The target was a DUF2493 domain-containing protein: MLGSPYSIAKQYASMSDDTNTGAATVQRLAGRDLNQDGRVVNLVICGNSRFYDYEWLEEQLEQWIKWNAYPDLIIIGGASGVDYLSERWANNHAIPMAIFSEAWNEPRKGLQDTGRPEAAPTLGDKMLEHATHVLAFPGPKSKWTTIMIRRAREKGLNAVEIPTPPEGEA

The starting binder was a nanobody (VHH), numbered sequentially rather than by an antibody scheme: EVQLQASGGGLVQAGGSLRLSCAASRSLFEEYDMGWYRQAPGKQRELVASIDDDGDTVYPDSVKGRFAISRDNAENTVYLQMNSLKPEDTAVYYCNTGDDYDHHFWGQGTQVTVSS

All structures and binding outcomes here were computed predictions, not measurements.

The first round made H103Y in the binder's CDR3, exchanging an imidazole for a larger phenol ring. The starting design had no reliable placement on the target, so the histidine had no identifiable partners. The change was predicted to disfavor binding. The tyrosine variant could not be placed with confidence either, which left no contacts to explain the loss, and the starting design remained the current lead.

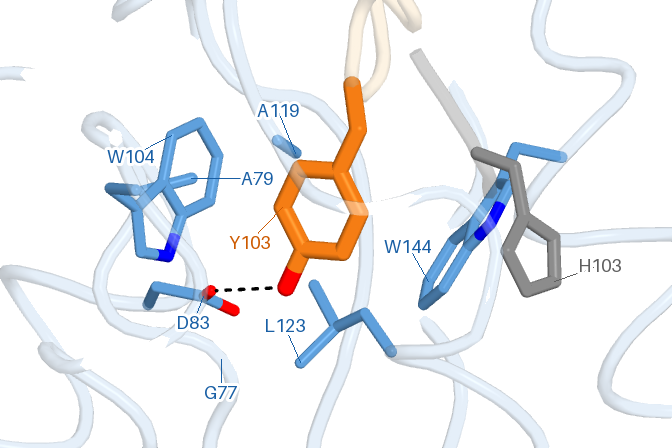
H103Y near target G77, A79, W104, L123 and W144, with the old side chain gray, the new one orange and target residues blue. Only one of the repeated predictions is pictured each time, with dashes for its possible hydrogen bonds; the text goes by what most predictions agree on, which may be fewer bonds.

G98Y put a bulky ring near the start of CDR3, on a glycine with no assignable contacts. Built from the current lead, this variant was the weaker predicted binder, and its docking stayed uncertain. Glycine allows backbone angles that other residues find costly, so the loop may have needed that freedom.

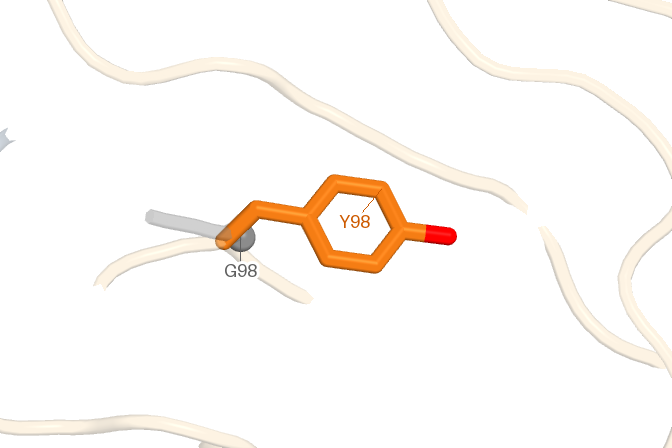
G98Y, with no target residue close enough to be drawn.

The next round tried G98A, adding only a methyl group to the same glycine. Modelled with the target, the variant seemed a weaker binder, again without a settled pose. Since both a small and a large side chain had lost ground, glycine's flexibility or a very tight space within the nanobody was a plausible explanation.

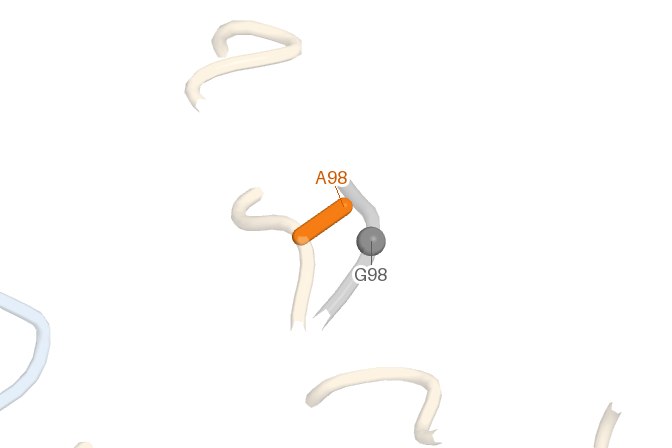
G98A in the binder, with no target residue within drawing range.

D52A in CDR2 and F105E in CDR3 came together, removing one carboxylate and adding another in place of an aromatic ring. Neither original residue had known partners. When the pair was introduced, predicted binding declined. No dependable complex emerged, and the cost could not be assigned to either change.

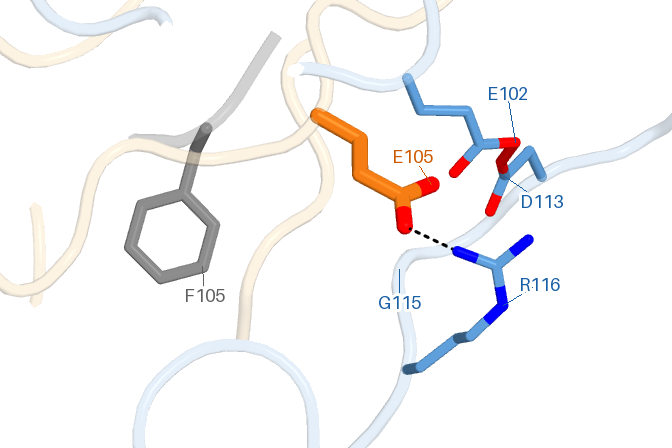
F105E, one of the paired changes, with target E102, D113, G115 and R116.

D52Y then altered that CDR2 aspartate alone, replacing a short acid of unknown contacts with a large neutral ring. In the model this disfavored binding, and the orientation remained unresolved. Both variants lacking binder D52 had now fared worse, which hinted that the aspartate was useful without showing how.

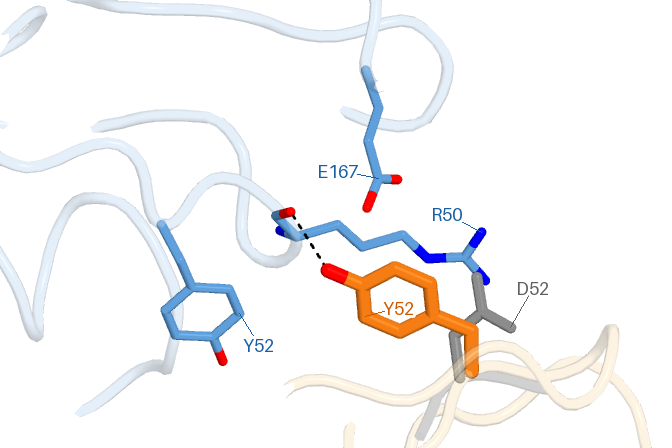
D52Y in the binder, beside target R50, Y52 and E167.

D100L swapped a CDR3 aspartate, also without defined partners, for a hydrophobic side chain of similar shape. The resulting variant was expected to bind more weakly than the current lead. It gave no trustworthy pose, so a need for a polar group at this position could only be guessed.

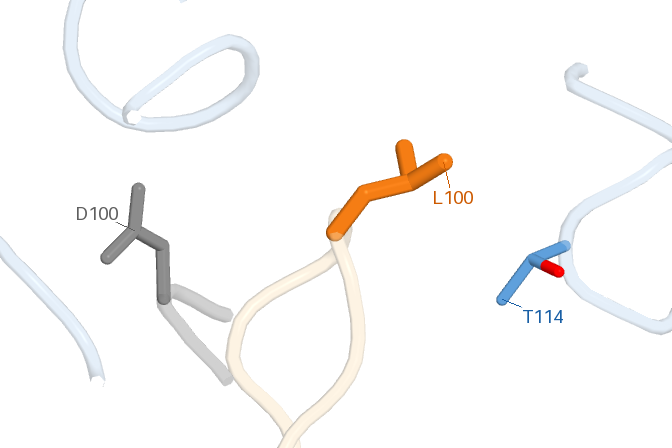
D100L, shown with target T114.

In CDR1, E31S shortened a glutamate with no established contacts and removed its charge. The modelled variant seemed about the same as a binder and was not carried forward. Its placement was still uncertain, and the result suggested only that this charge mattered little at that stage.

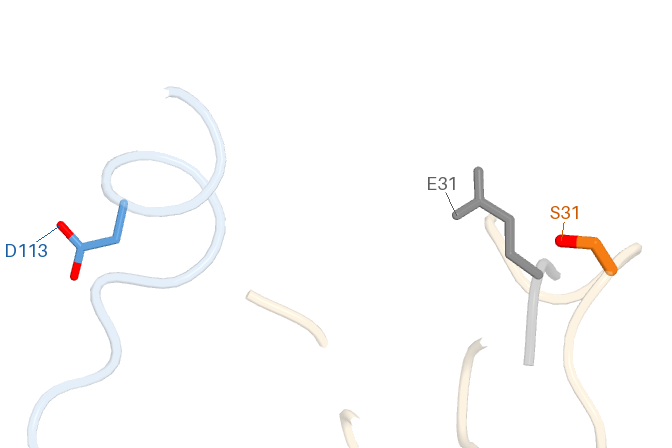
E31S, shown with target D113.

M34I replaced a flexible CDR1 methionine, whose relation to the target was unknown, with a beta-branched residue. With this change, computed binding declined, and there were no reliable contacts to interpret. This position usually points into a nanobody's core, so isoleucine may have disturbed the packing beneath the loop.

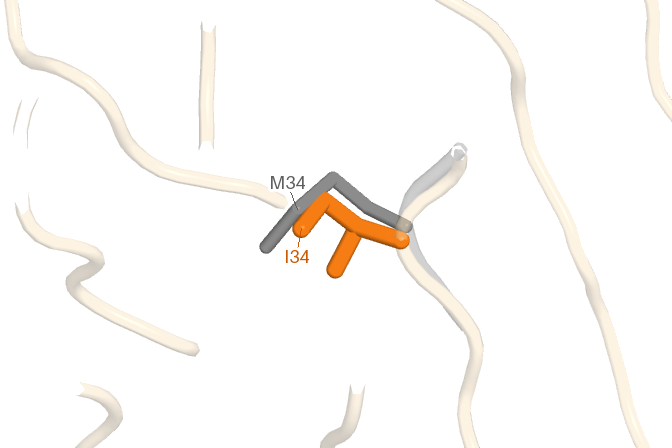
M34I, with no target residue near enough to appear.

L28W enlarged another CDR1 residue without assigned partners, putting an indole in place of leucine. The change was predicted to work against binding. The variant found no convincing position on the target, leaving the cause unclear, and the starting sequence was still the current lead.

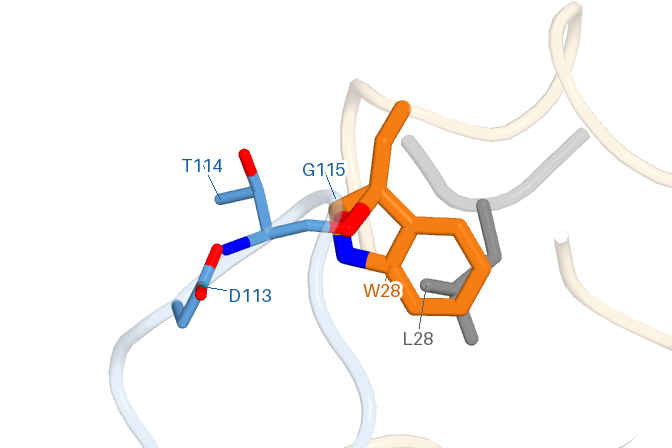
L28W with target D113, T114 and G115.

The following round combined D33E in CDR1 with F105V in CDR3, lengthening an acid by one methylene and trimming a ring to a small aliphatic group. Neither old residue had contacts that could be trusted. This variant was the stronger predicted binder and became the current lead.

The nanobody now took up a definite pose. Its E33 hydrogen-bonded to target S49 and S80, and lay against target R50, forming a salt bridge with it. Binder V105 made no consistent contact. The longer acid plausibly reached a polar cluster that aspartate could not, but removing the phenylalanine may also have helped CDR3 settle, and neither change was tested alone.

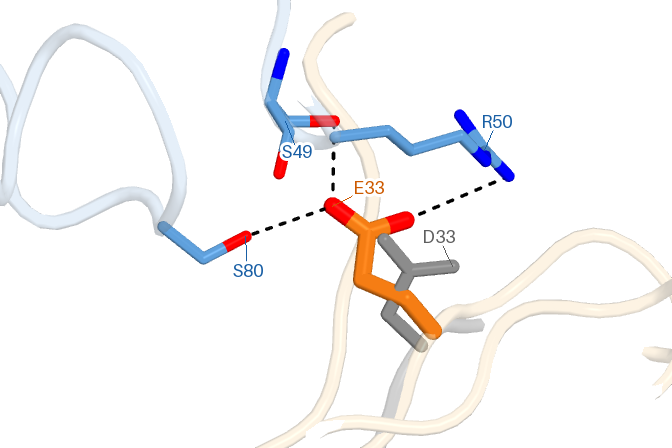
D33E, one of the paired changes, with target S49, R50 and S80.

H103R changed the CDR3 histidine, which in this pose rested against target W104. In the modelled complex the variant appeared to bind more strongly, and it became the current lead. R103 hydrogen-bonded to the backbone of target T114 and touched G115. The pose shifted, costing binder D100 its hydrogen bonds to target S49 and S142 and bringing binder D56 near the like charge of target E167. Arginine's reach and positive charge, beside a target loop carrying D113, may have outweighed those costs. The earlier tyrosine had lacked that charge, though it was tried in a different background.

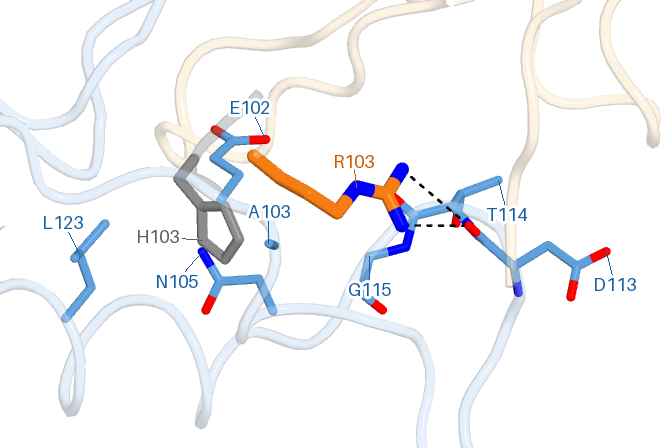
H103R among target E102, N105, D113, T114 and G115.

D100Y placed an aromatic ring where the binder's aspartate lay against target K141 and S142. On its introduction, predicted binding fell sharply, and the complex lost its defined pose. A small acid probably suited this lysine-bearing stretch of the target better than a large neutral group, a reading consistent with the earlier loss from leucine.

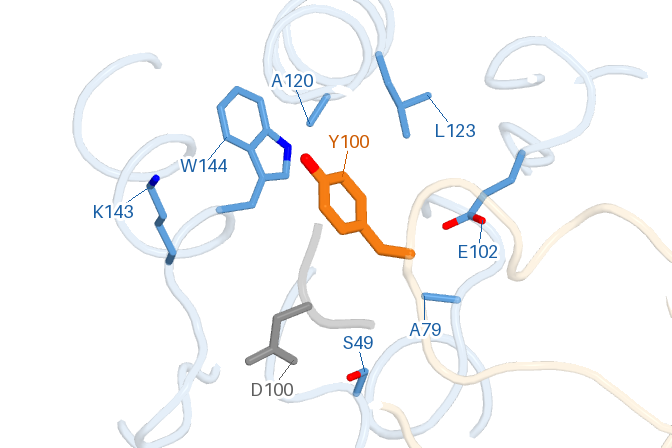
D100Y with target S49, A79, E102, K143 and W144.

R26Y replaced a CDR1 arginine that formed a salt bridge with target D113. The change strongly disfavored binding in the prediction, and the nanobody could no longer be placed reliably. Tyrosine cannot supply a positive charge, so the ion pair may have been an important tether for that edge of the interface.

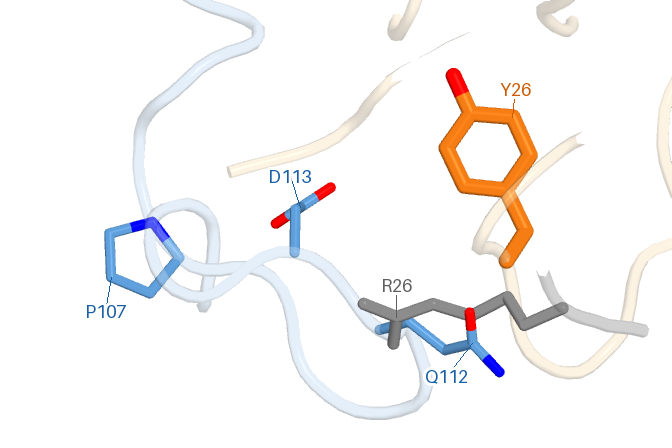
R26Y with target P107, Q112 and D113.

D102P put proline into CDR3, at an aspartate that leaned on target W144. The variant was computed to be the stronger binder and took over as the current lead. P102 kept the contact with W144, added target G77 and L123, and made a main-chain hydrogen bond with the backbone of target E102.

As the pose adjusted, binder D100 regained its backbone hydrogen bond to target S49 and bonded to both the backbone and side chain of target T145. Binder D56 moved away from target E167, while binder Y101 lost contact with target K143. A compact nonpolar ring likely suited the leucine and tryptophan surface better than a carboxylate, which is costly to strip of water. Proline may also have stiffened the loop in a useful shape.

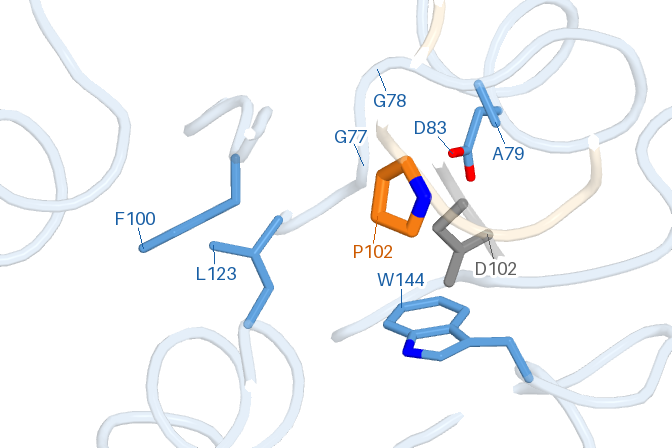
D102P with target G77, G78, A79, L123 and W144.

P102R then exchanged that proline, nestled against target G77, L123 and W144, for a long cationic side chain. Modelled in complex, this variant looked a far weaker binder, with no credible pose. Charges of both signs had now done worse than proline, suggesting that the site rewarded compact shape, nonpolar character or rigidity, beyond the mere removal of an acid.

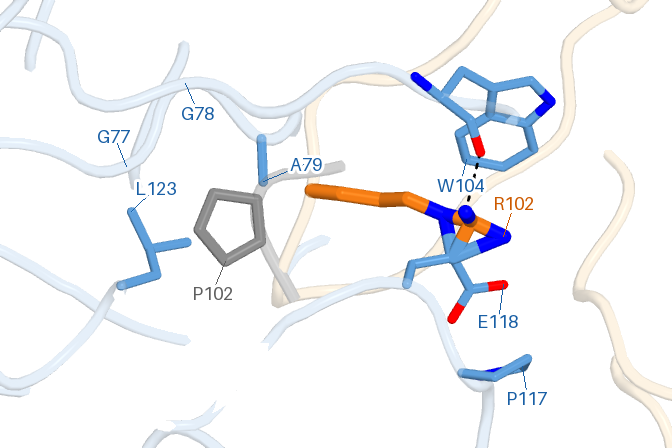
P102R with target G77, A79, W104, P117 and L123.

E33S cut back the binder glutamate that hydrogen-bonded to target S49 and S80 and paired with target R50. With serine there, expected binding dropped steeply and the docking became uncertain. Serine can form hydrogen bonds but lacks glutamate's length and charge. This single change supported an anchoring role for E33, although it did not reveal what F105V had contributed.

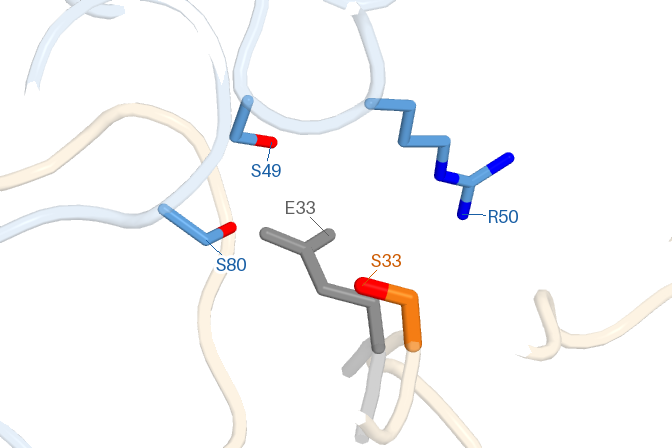
E33S with target S49, R50 and S80.

H104R altered a CDR3 histidine that sat against target A79 and S80 and hydrogen-bonded to the S80 backbone. The change was predicted to favor binding and was kept in the current lead. R104 still touched both residues but lacked the hydrogen bond. The pose also moved: binder Y37 lost its hydrogen bond to target Y52, and binder D100 lost its backbone bond to target S49 and its contact with S142. These losses did not explain the gain. Added positive charge near acidic target residues such as D83 was one possibility, but no new salt bridge appeared.

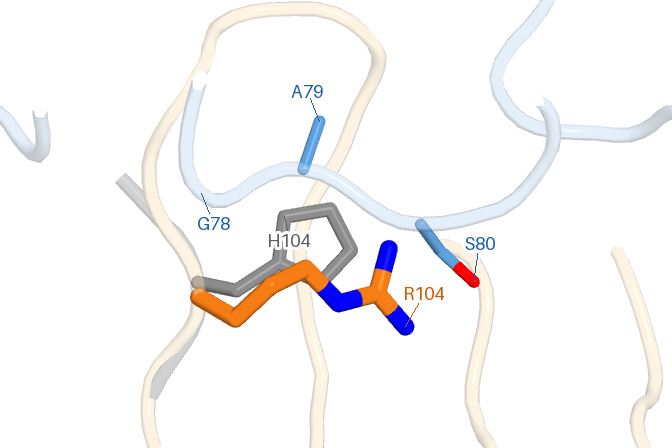
H104R with target G78, A79 and S80.

S50D in CDR2 was paired with Y101L in CDR3. The serine had touched target Y52, and the tyrosine had lain across target D113, T114 and W144. Compared with the current lead, the variant was the weaker predicted binder and was set aside.

Binder D50 formed a salt bridge with target R50 and a hydrogen bond to target Y52, while L101 contacted target P117 and W144. In the shifted pose, binder D56 and P102 gained backbone hydrogen bonds to target R50 and G78, respectively, but binder D53 lost its salt bridge to R50. The new acid may simply have taken the arginine from its neighbor, and leucine may have covered the surface less well than tyrosine. The two effects could not be separated.

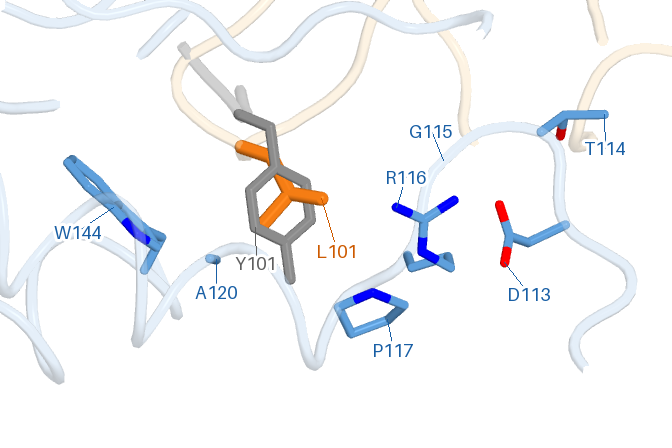
Y101L, one of the paired changes, with target D113, T114, P117 and W144.

The best design overall carried D33E, D102P, H103R, H104R and F105V. It was predicted to bind far better than the starting nanobody, with moderate confidence in the modelled interface.

Its sequence was: EVQLQASGGGLVQAGGSLRLSCAASRSLFEEYEMGWYRQAPGKQRELVASIDDDGDTVYPDSVKGRFAISRDNAENTVYLQMNSLKPEDTAVYYCNTGDDYPRRVWGQGTQVTVSS

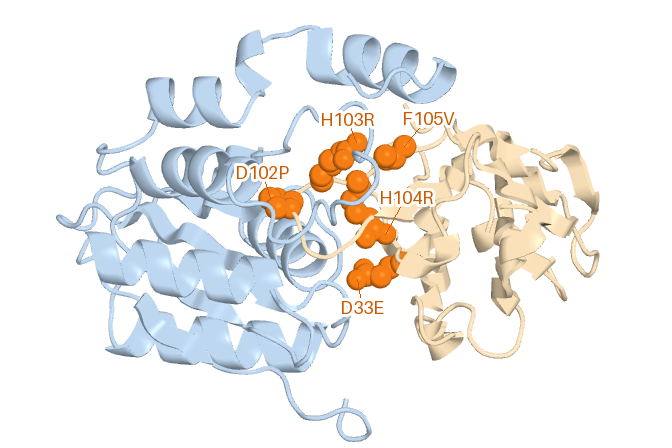
The whole final complex, with the target pale blue, the binder pale orange and side chains that differ from the start as orange spheres.

Taken together, the predictions favored a CDR3 that fitted closely around target W144. That meant a small acid at binder position 100, hydrogen-bonding to the backbone of target K143 and W144, and proline at 102 against target G77, L123 and W144. Tyrosine at 101 covered target D113, T114 and W144, though its value was never isolated. Arginine was preferred to histidine at both 103 and 104, the former finishing against target W104 and the latter against target A79 and S80.

Around that loop, the models favored complementary charges. Binder D52, D53 and D54 faced the basic patch of target R50 and K141, although binder D56 ended up near the like charge of target E167. Glutamate at 33 and arginine at 26 also looked worth keeping, since replacing either was very costly when tried, even though neither appeared among the final model's contacts. Binder Y37, L47, S50 and V58 covered the target's Y52 and Y84 surface, while framework Q44 and R45 engaged the target helix bearing R88, N91 and N92. The framework contacts were never tested by substitution.

The predictions argued against leucine or tyrosine at binder position 100, a charged residue at 102, and the loss of charge at 26 or 33. On weaker evidence, from designs without a settled pose, they also favored leaving L28, M34, D52 and G98 alone.